The starting design is a nanobody modelled with its CDRs and one framework face against a bacterial ArsR-type helix-turn-helix domain protein.

Target: MDALAIFKALSNPTRLQIMEWLKYPSRFFDENSYTQQGLGFGVGICVGDIQRRSGLAQSVISAYLQAMKEAGLLESERIGKGTYYRRNEAVIDEFRKFISDDL

Starting nanobody: QVQLQESGGGLVQAGGSLRLSCVASGRSSKDDQMVWFRQAPGKERKFVAAINDDKTNYAESVKGRFTISRDNAKNTVHLQMNSLKPEDTAVYYCHSYDKETRSRYWGKGTQVTVSS

Numbering runs sequentially along each chain, with no antibody scheme. The binder's CDR1 and CDR2 gather around target residues T35 to V43, where the short G38–G40 loop joins two helical stretches. CDR3 reaches from the target's F41 and G42 to Y24–R27 and E31. In the framework, F47 lies against the target's L39, V43, E77 and I79, while E44 and R45 form salt bridges with its K69 and E75.

All structures and outcomes here are computed predictions, and none has been confirmed by experiment. Every edit is made to the binder and judged against the baseline, the best design up to that point.

Q: What does N57W in CDR2 do to the starting design?

A: It underperforms by a wide margin in silico. N57 hydrogen bonds to the backbone of the target's Q37 and rests against its L39. With tryptophan, the binder cannot be placed reliably, so new contacts cannot be read. Losing the small polar amide is a plausible cause.

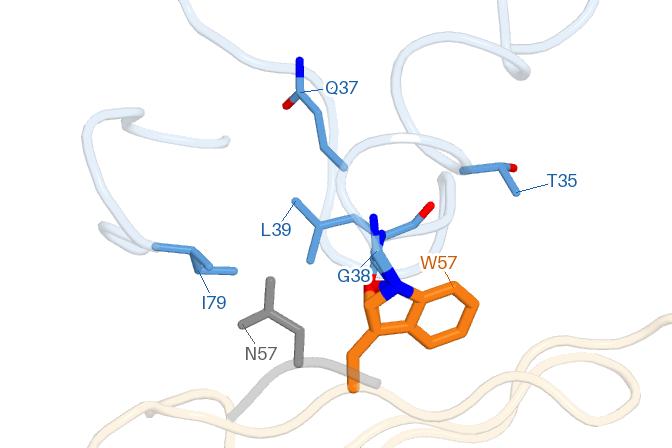
N57W is shown near the target's Q37, G38, L39 and I79, with the old side chain gray, the new one orange and target residues blue. These views use one predicted model apiece and draw its polar contacts as dashes; the description keeps to bonds found in a majority of the models.

Q: How does N57G fare at the same position?

A: This design also falls far below the baseline in silico. Glycine only grazes the target's Q37–L39, the hydrogen bond disappears, and binder N52 loses its packing against target T35 and G38. Since removing the side chain hurts too, bulk alone is unlikely to be the problem here.

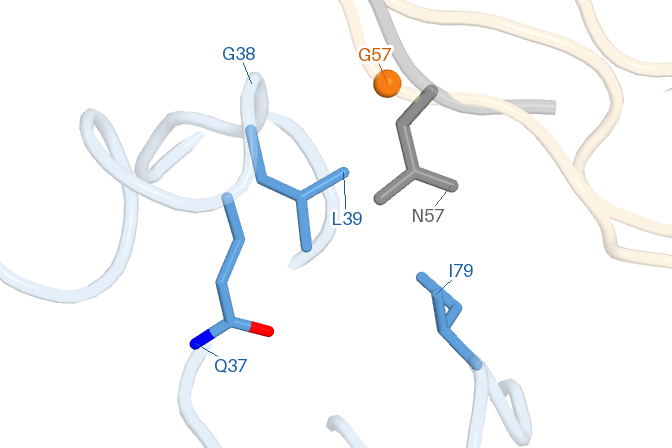
N57G is shown with the target's Q37, G38, L39 and I79.

Q: What follows from A50V, also in CDR2?

A: It underperforms in silico. Valine, like alanine, merely brushes the target's G38 and L39. Binder K55 gains contact with G38, but F47 loses the target's L39 and N52 loses its T35 and G38. The branched side chain may disturb how its neighbours settle on the loop.

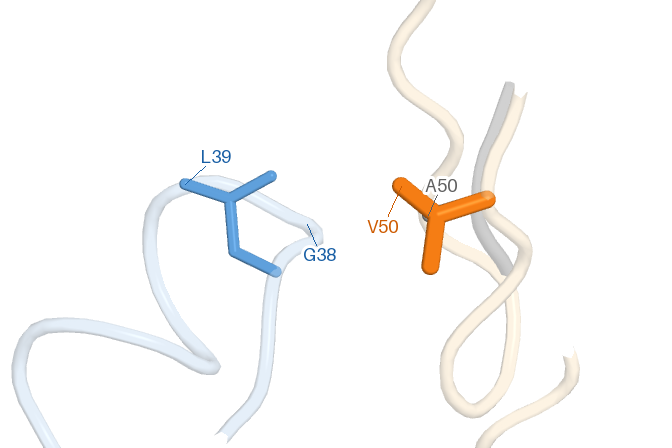
A50V is shown with the target's G38 and L39.

Q: How does the CDR2 edit N52S compare?

A: It outperforms the starting design in silico and becomes the baseline. Serine keeps asparagine's contact with the target's T35 and G38 but gives up a hydrogen bond to its L39 backbone. Meanwhile, binder V35, A50 and D53 gain packing against target G42, L39 and T35, respectively. A smaller residue probably lets the surrounding surface fit more closely.

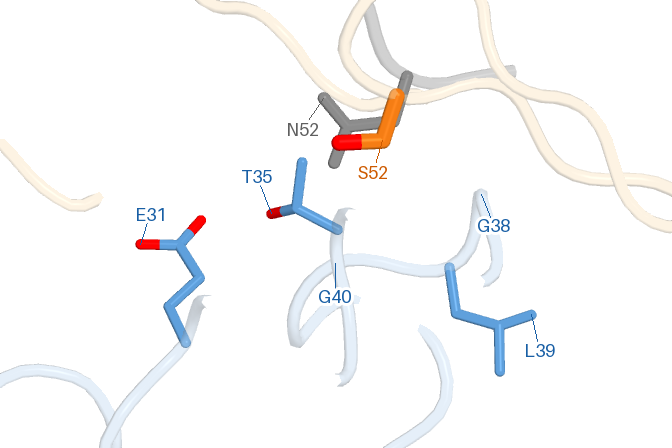
N52S is shown with the target's T35, G38, L39 and G40.

Q: What comes of Q33N/D53V/K99S, one edit in each CDR?

A: The combination outperforms the baseline in silico, and all three edits are carried forward. N33 retains glutamine's contact with target G40 and its hydrogen bond to the G42 backbone, and adds one to the L39 backbone. V53 touches target T35 more lightly than aspartate does, and S99 gives up lysine's salt bridge with target E31. The added hydrogen bond may help, but no edit can be credited individually.

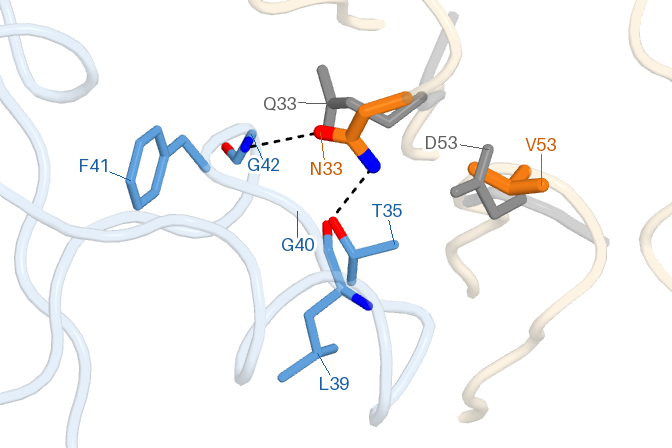
Q33N and D53V are shown with the target's T35 and L39–G42.

Q: What happens with N57L on this baseline?

A: The design underperforms heavily in silico. Leucine lies against the target's L39 and I79, and binder F37 gains contact with target V43, but the hydrogen bond to the Q37 backbone is gone. Leucine is close to asparagine in size, which suggests that hydrophobic contact cannot replace the polar link.

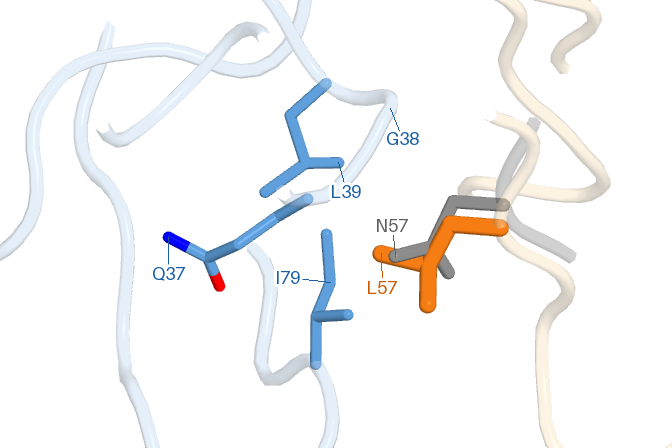
N57L is shown with the target's Q37, G38, L39 and I79.

Q: How does V53I in CDR2 affect the design?

A: It performs on a par with the baseline in silico and is not kept. Isoleucine rests against the target's T35, which valine only skims, but the fuller contact brings no evident benefit.

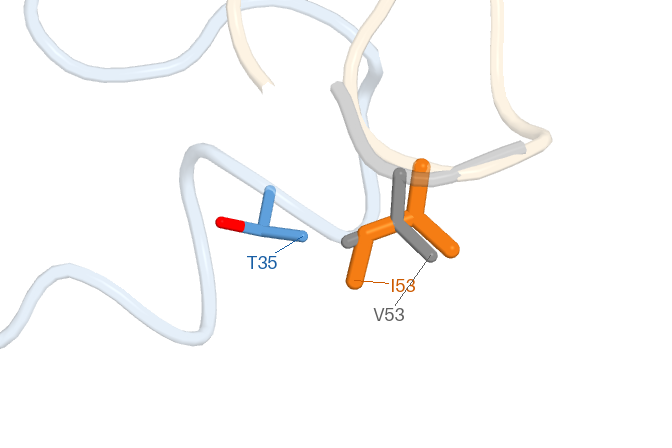
V53I is shown with the target's T35.

Q: What about T56V, further along CDR2?

A: The in silico result is essentially unchanged, so T56 stays. Both side chains have only glancing contact with the target's Q37 and G38. Trading a hydroxyl for a methyl group seems to matter little at such a marginal position.

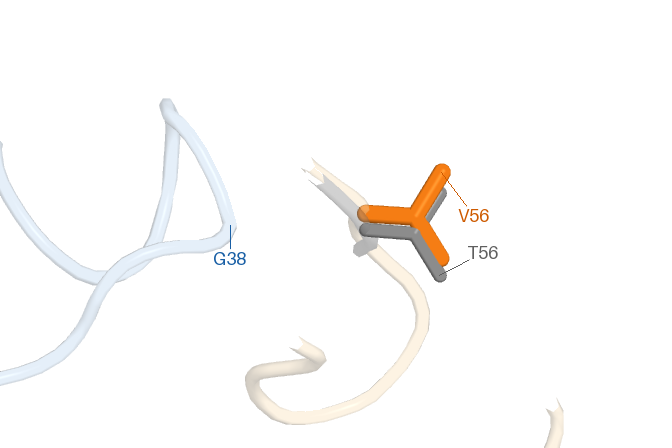
T56V is shown with the target's G38.

Q: Where does I51L/N57L/S99N stand?

A: It badly underperforms the baseline in silico. Position 51 stays at the fringe of target G38, and N99 gains a hydrogen bond to target E31. L57 keeps contact with target L39 but loses the Q37 backbone bond. Binder F47 and A50 also lose L39, and H95 loses its bond to the target's G42 backbone. N57L is the likely culprit, since it causes a large drop alone.

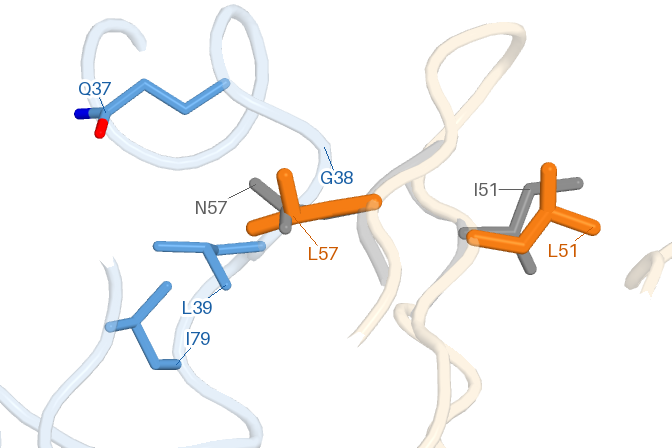
N57L and I51L are shown with the target's Q37, G38, L39 and I79.

Q: What is the effect of N57I/Y97L/S99G?

A: This design underperforms in silico. I57 meets the target's G38, L39 and I79 without bonding to Q37. In CDR3, L97 keeps target F41 and gains G42, but lacks tyrosine's contact with P25 and hydrogen bond to S26, while G99 remains peripheral. Binder F37 gains target V43, but F47 and A50 lose L39, and H95 loses its G42 bond. The blame cannot be divided among the edits.

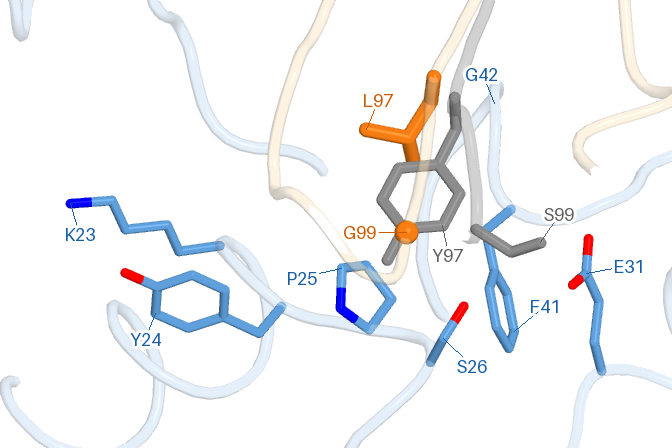
Y97L and S99G are shown with the target's P25, S26, E31, F41 and G42.

Q: How does V35A in CDR1 turn out?

A: Alanine underperforms valine in silico. V35 sits against the target's G42 and V43, whereas A35 makes no lasting contact. Binder Y97 gains contact with G42 but loses its hydrogen bond to target S26, and H95 and R104 lose bonds to the target's G42 and F41 backbones. Valine's bulk appears to support the neighbouring CDR3 contacts.

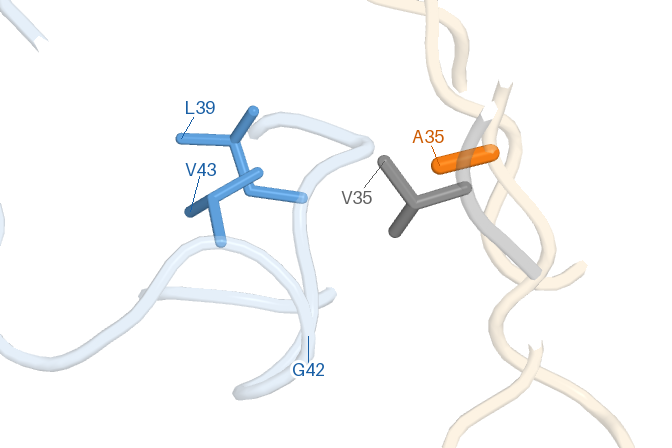
V35A is shown with the target's L39, G42 and V43.

Q: What does S99T in CDR3 yield?

A: It matches the baseline in silico and is not adopted. Threonine, like serine, only brushes the target's S26 and E31, so its extra methyl group apparently finds little to do.

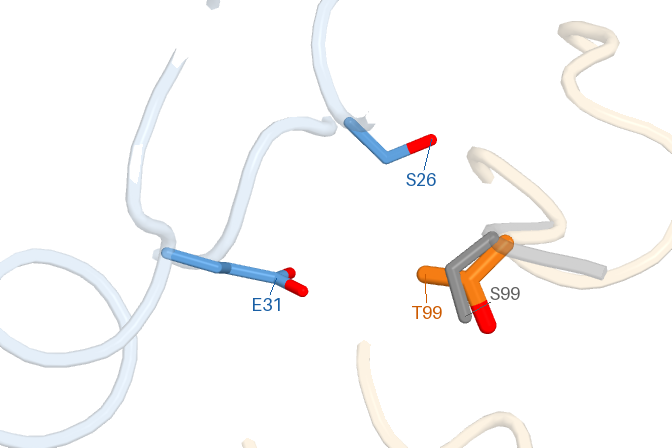
S99T is shown with the target's S26 and E31.

Q: How does N33D/K55A/E100S compare?

A: The trio underperforms in silico. D33 still touches target G40 but loses the hydrogen bonds to the L39 and G42 backbones, and it brings a negative charge near target E31. Aspartate cannot donate hydrogen bonds as asparagine does. A55 gives up lysine's packing against target Q36, and position 100 stays off the interface. The changes at 33 and 55 could both contribute.

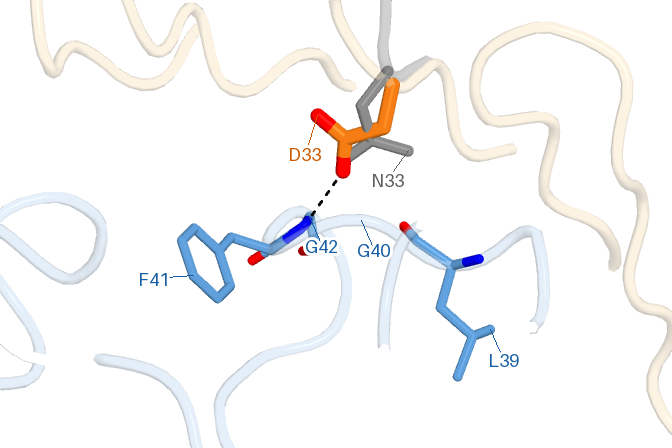
N33D is shown with the target's L39–G42.

Q: What happens when R104E reverses a charge in CDR3?

A: It underperforms severely in silico. Arginine hydrogen bonds to the backbones of target F41 and G42, while glutamate holds no stable contact. The binder shifts position, and its R45 loses the salt bridge with target E75. Backbone carbonyls need a hydrogen-bond donor, so arginine probably serves as an anchor that glutamate cannot supply.

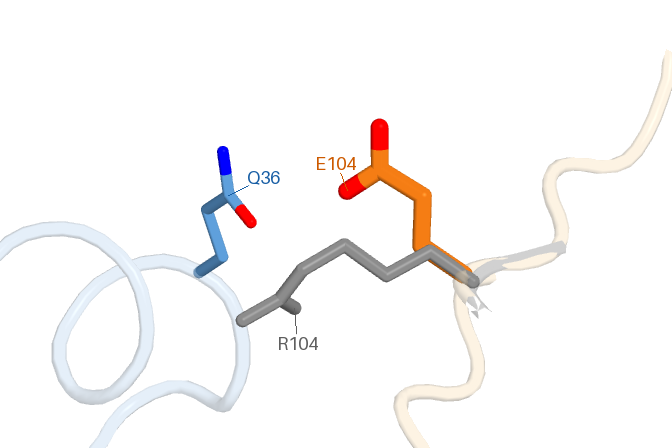
R104E is shown with the target's Q36, the old binder laid onto the new pose.

Q: What is the result of V53Q?

A: Glutamine and valine perform about equally in silico, and V53 remains. Q53 makes fuller contact with target T35, while binder R104 loses its bond to the target's G42 backbone. Together with V53I, this suggests that position 53 accepts both polar and nonpolar side chains.

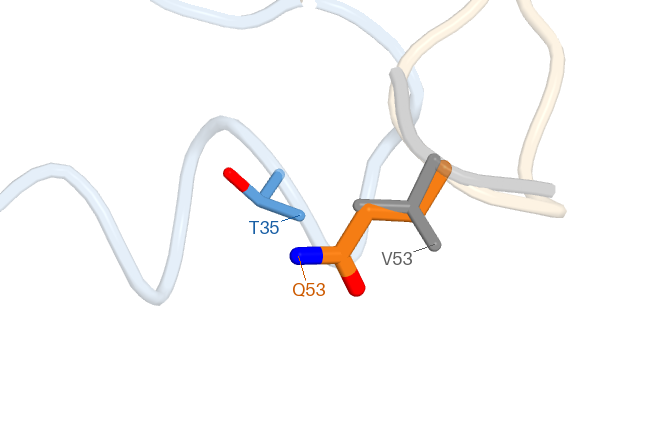
V53Q is shown with the target's T35.

Q: How does R104L fare?

A: In silico, it underperforms by a large margin. No dependable binding position emerges, so leucine's contacts are unknown. Like glutamate, it cannot donate arginine's hydrogen bonds to the target's F41 and G42, which suggests that the earlier drop reflects more than an added negative charge.

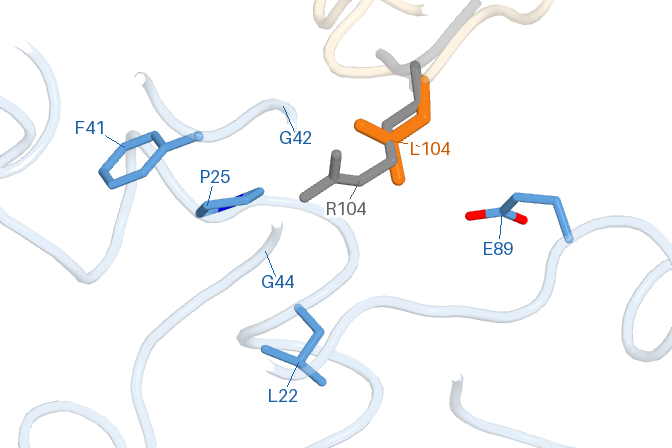
R104L is shown with the target's L22, P25, F41, G42 and E89, the variant laid onto the earlier design's pose.

Q: What does R102E in CDR3 do?

A: It outperforms the baseline in silico and is carried forward. R102 lies against the target's Y24 and R27, placing two positive charges together. E102 gives up Y24 but forms a salt bridge with R27, the likely source of the gain. Binder R45, S99 and R104 gain hydrogen bonds to target R86, E31 and L22, respectively, while N33 and H95 lose theirs to G42 and R104 loses its bond to F41.

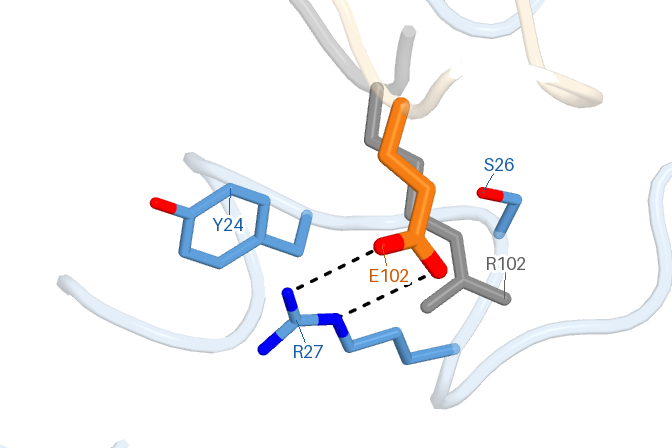
R102E is shown with the target's Y24, S26 and R27.

Q: What comes of S28I/N33S/S52A?

A: The design comes out level with the baseline in silico and is not kept. Position 28 stays clear of the target, and S33 exchanges packing against target G40 for faint contact. A52 keeps target T35 and G38 and adds L39. Binder N57, E102 and R104 gain contact with target G38, Y24 and K23, respectively, so gains and losses may cancel.

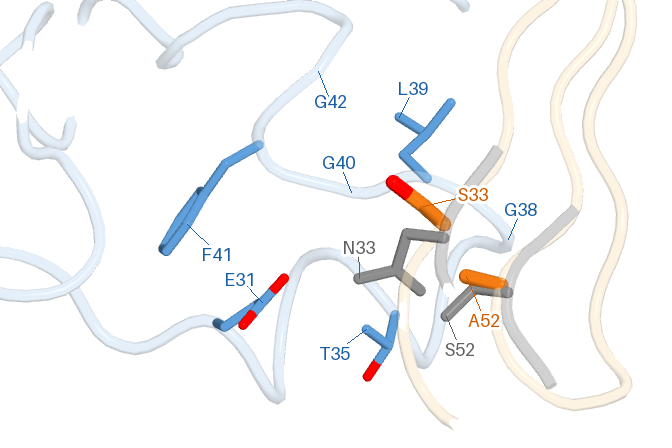
N33S and S52A are shown with the target's T35 and G38–G42.

The best design overall carries Q33N/N52S/D53V/K99S/R102E. It far outperforms the starting design in silico, and its interface is predicted with confidence.

Final nanobody: QVQLQESGGGLVQAGGSLRLSCVASGRSSKDDNMVWFRQAPGKERKFVAAISVDKTNYAESVKGRFTISRDNAKNTVHLQMNSLKPEDTAVYYCHSYDSETESRYWGKGTQVTVSS

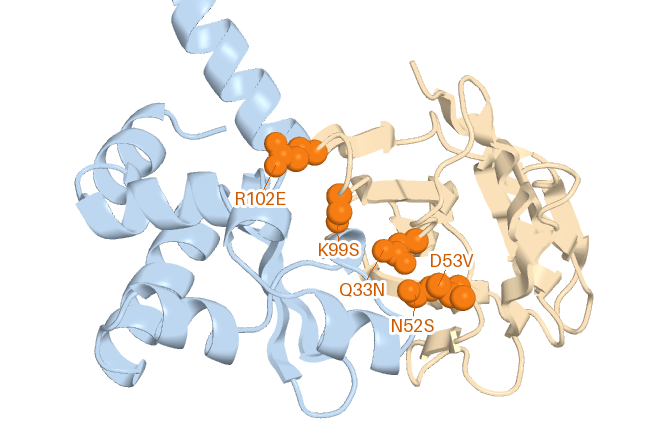
The final complex is shown with the target pale blue, the binder pale orange and the side chains that differ from the start as orange spheres.

The predictions favor a binder that fits closely around the target's Q37–V43 stretch and offers hydrogen bonds to exposed backbone. Binder N57, bonded to target Q37, and R104, bonded to target L22 in the final model, appear most important, as every design replacing either underperforms. Valine at 35 covers the target's G42 and V43, and small residues suit 50 and 52 beside its loop. At 33, the neutral asparagine is retained, though the evidence comes only from combined edits.

At the edge of the interface, the predictions favor glutamate at 102 opposite the target's R27. Binder F47, R45 and Y97 also carry contacts, with the target's L39/V43/I79 patch, E75 and P25/S26/F41, respectively, but none is tested alone. Positions 53, 56 and 99 tolerate the single edits tried.

The changes to avoid, on these predictions, are hydrophobic residues or glycine at 57, loss of arginine at 104, a smaller side chain at 35, a bulkier one at 50, and positive charge facing the target's R27. Acidic side chains near its E31 may also be unfavorable.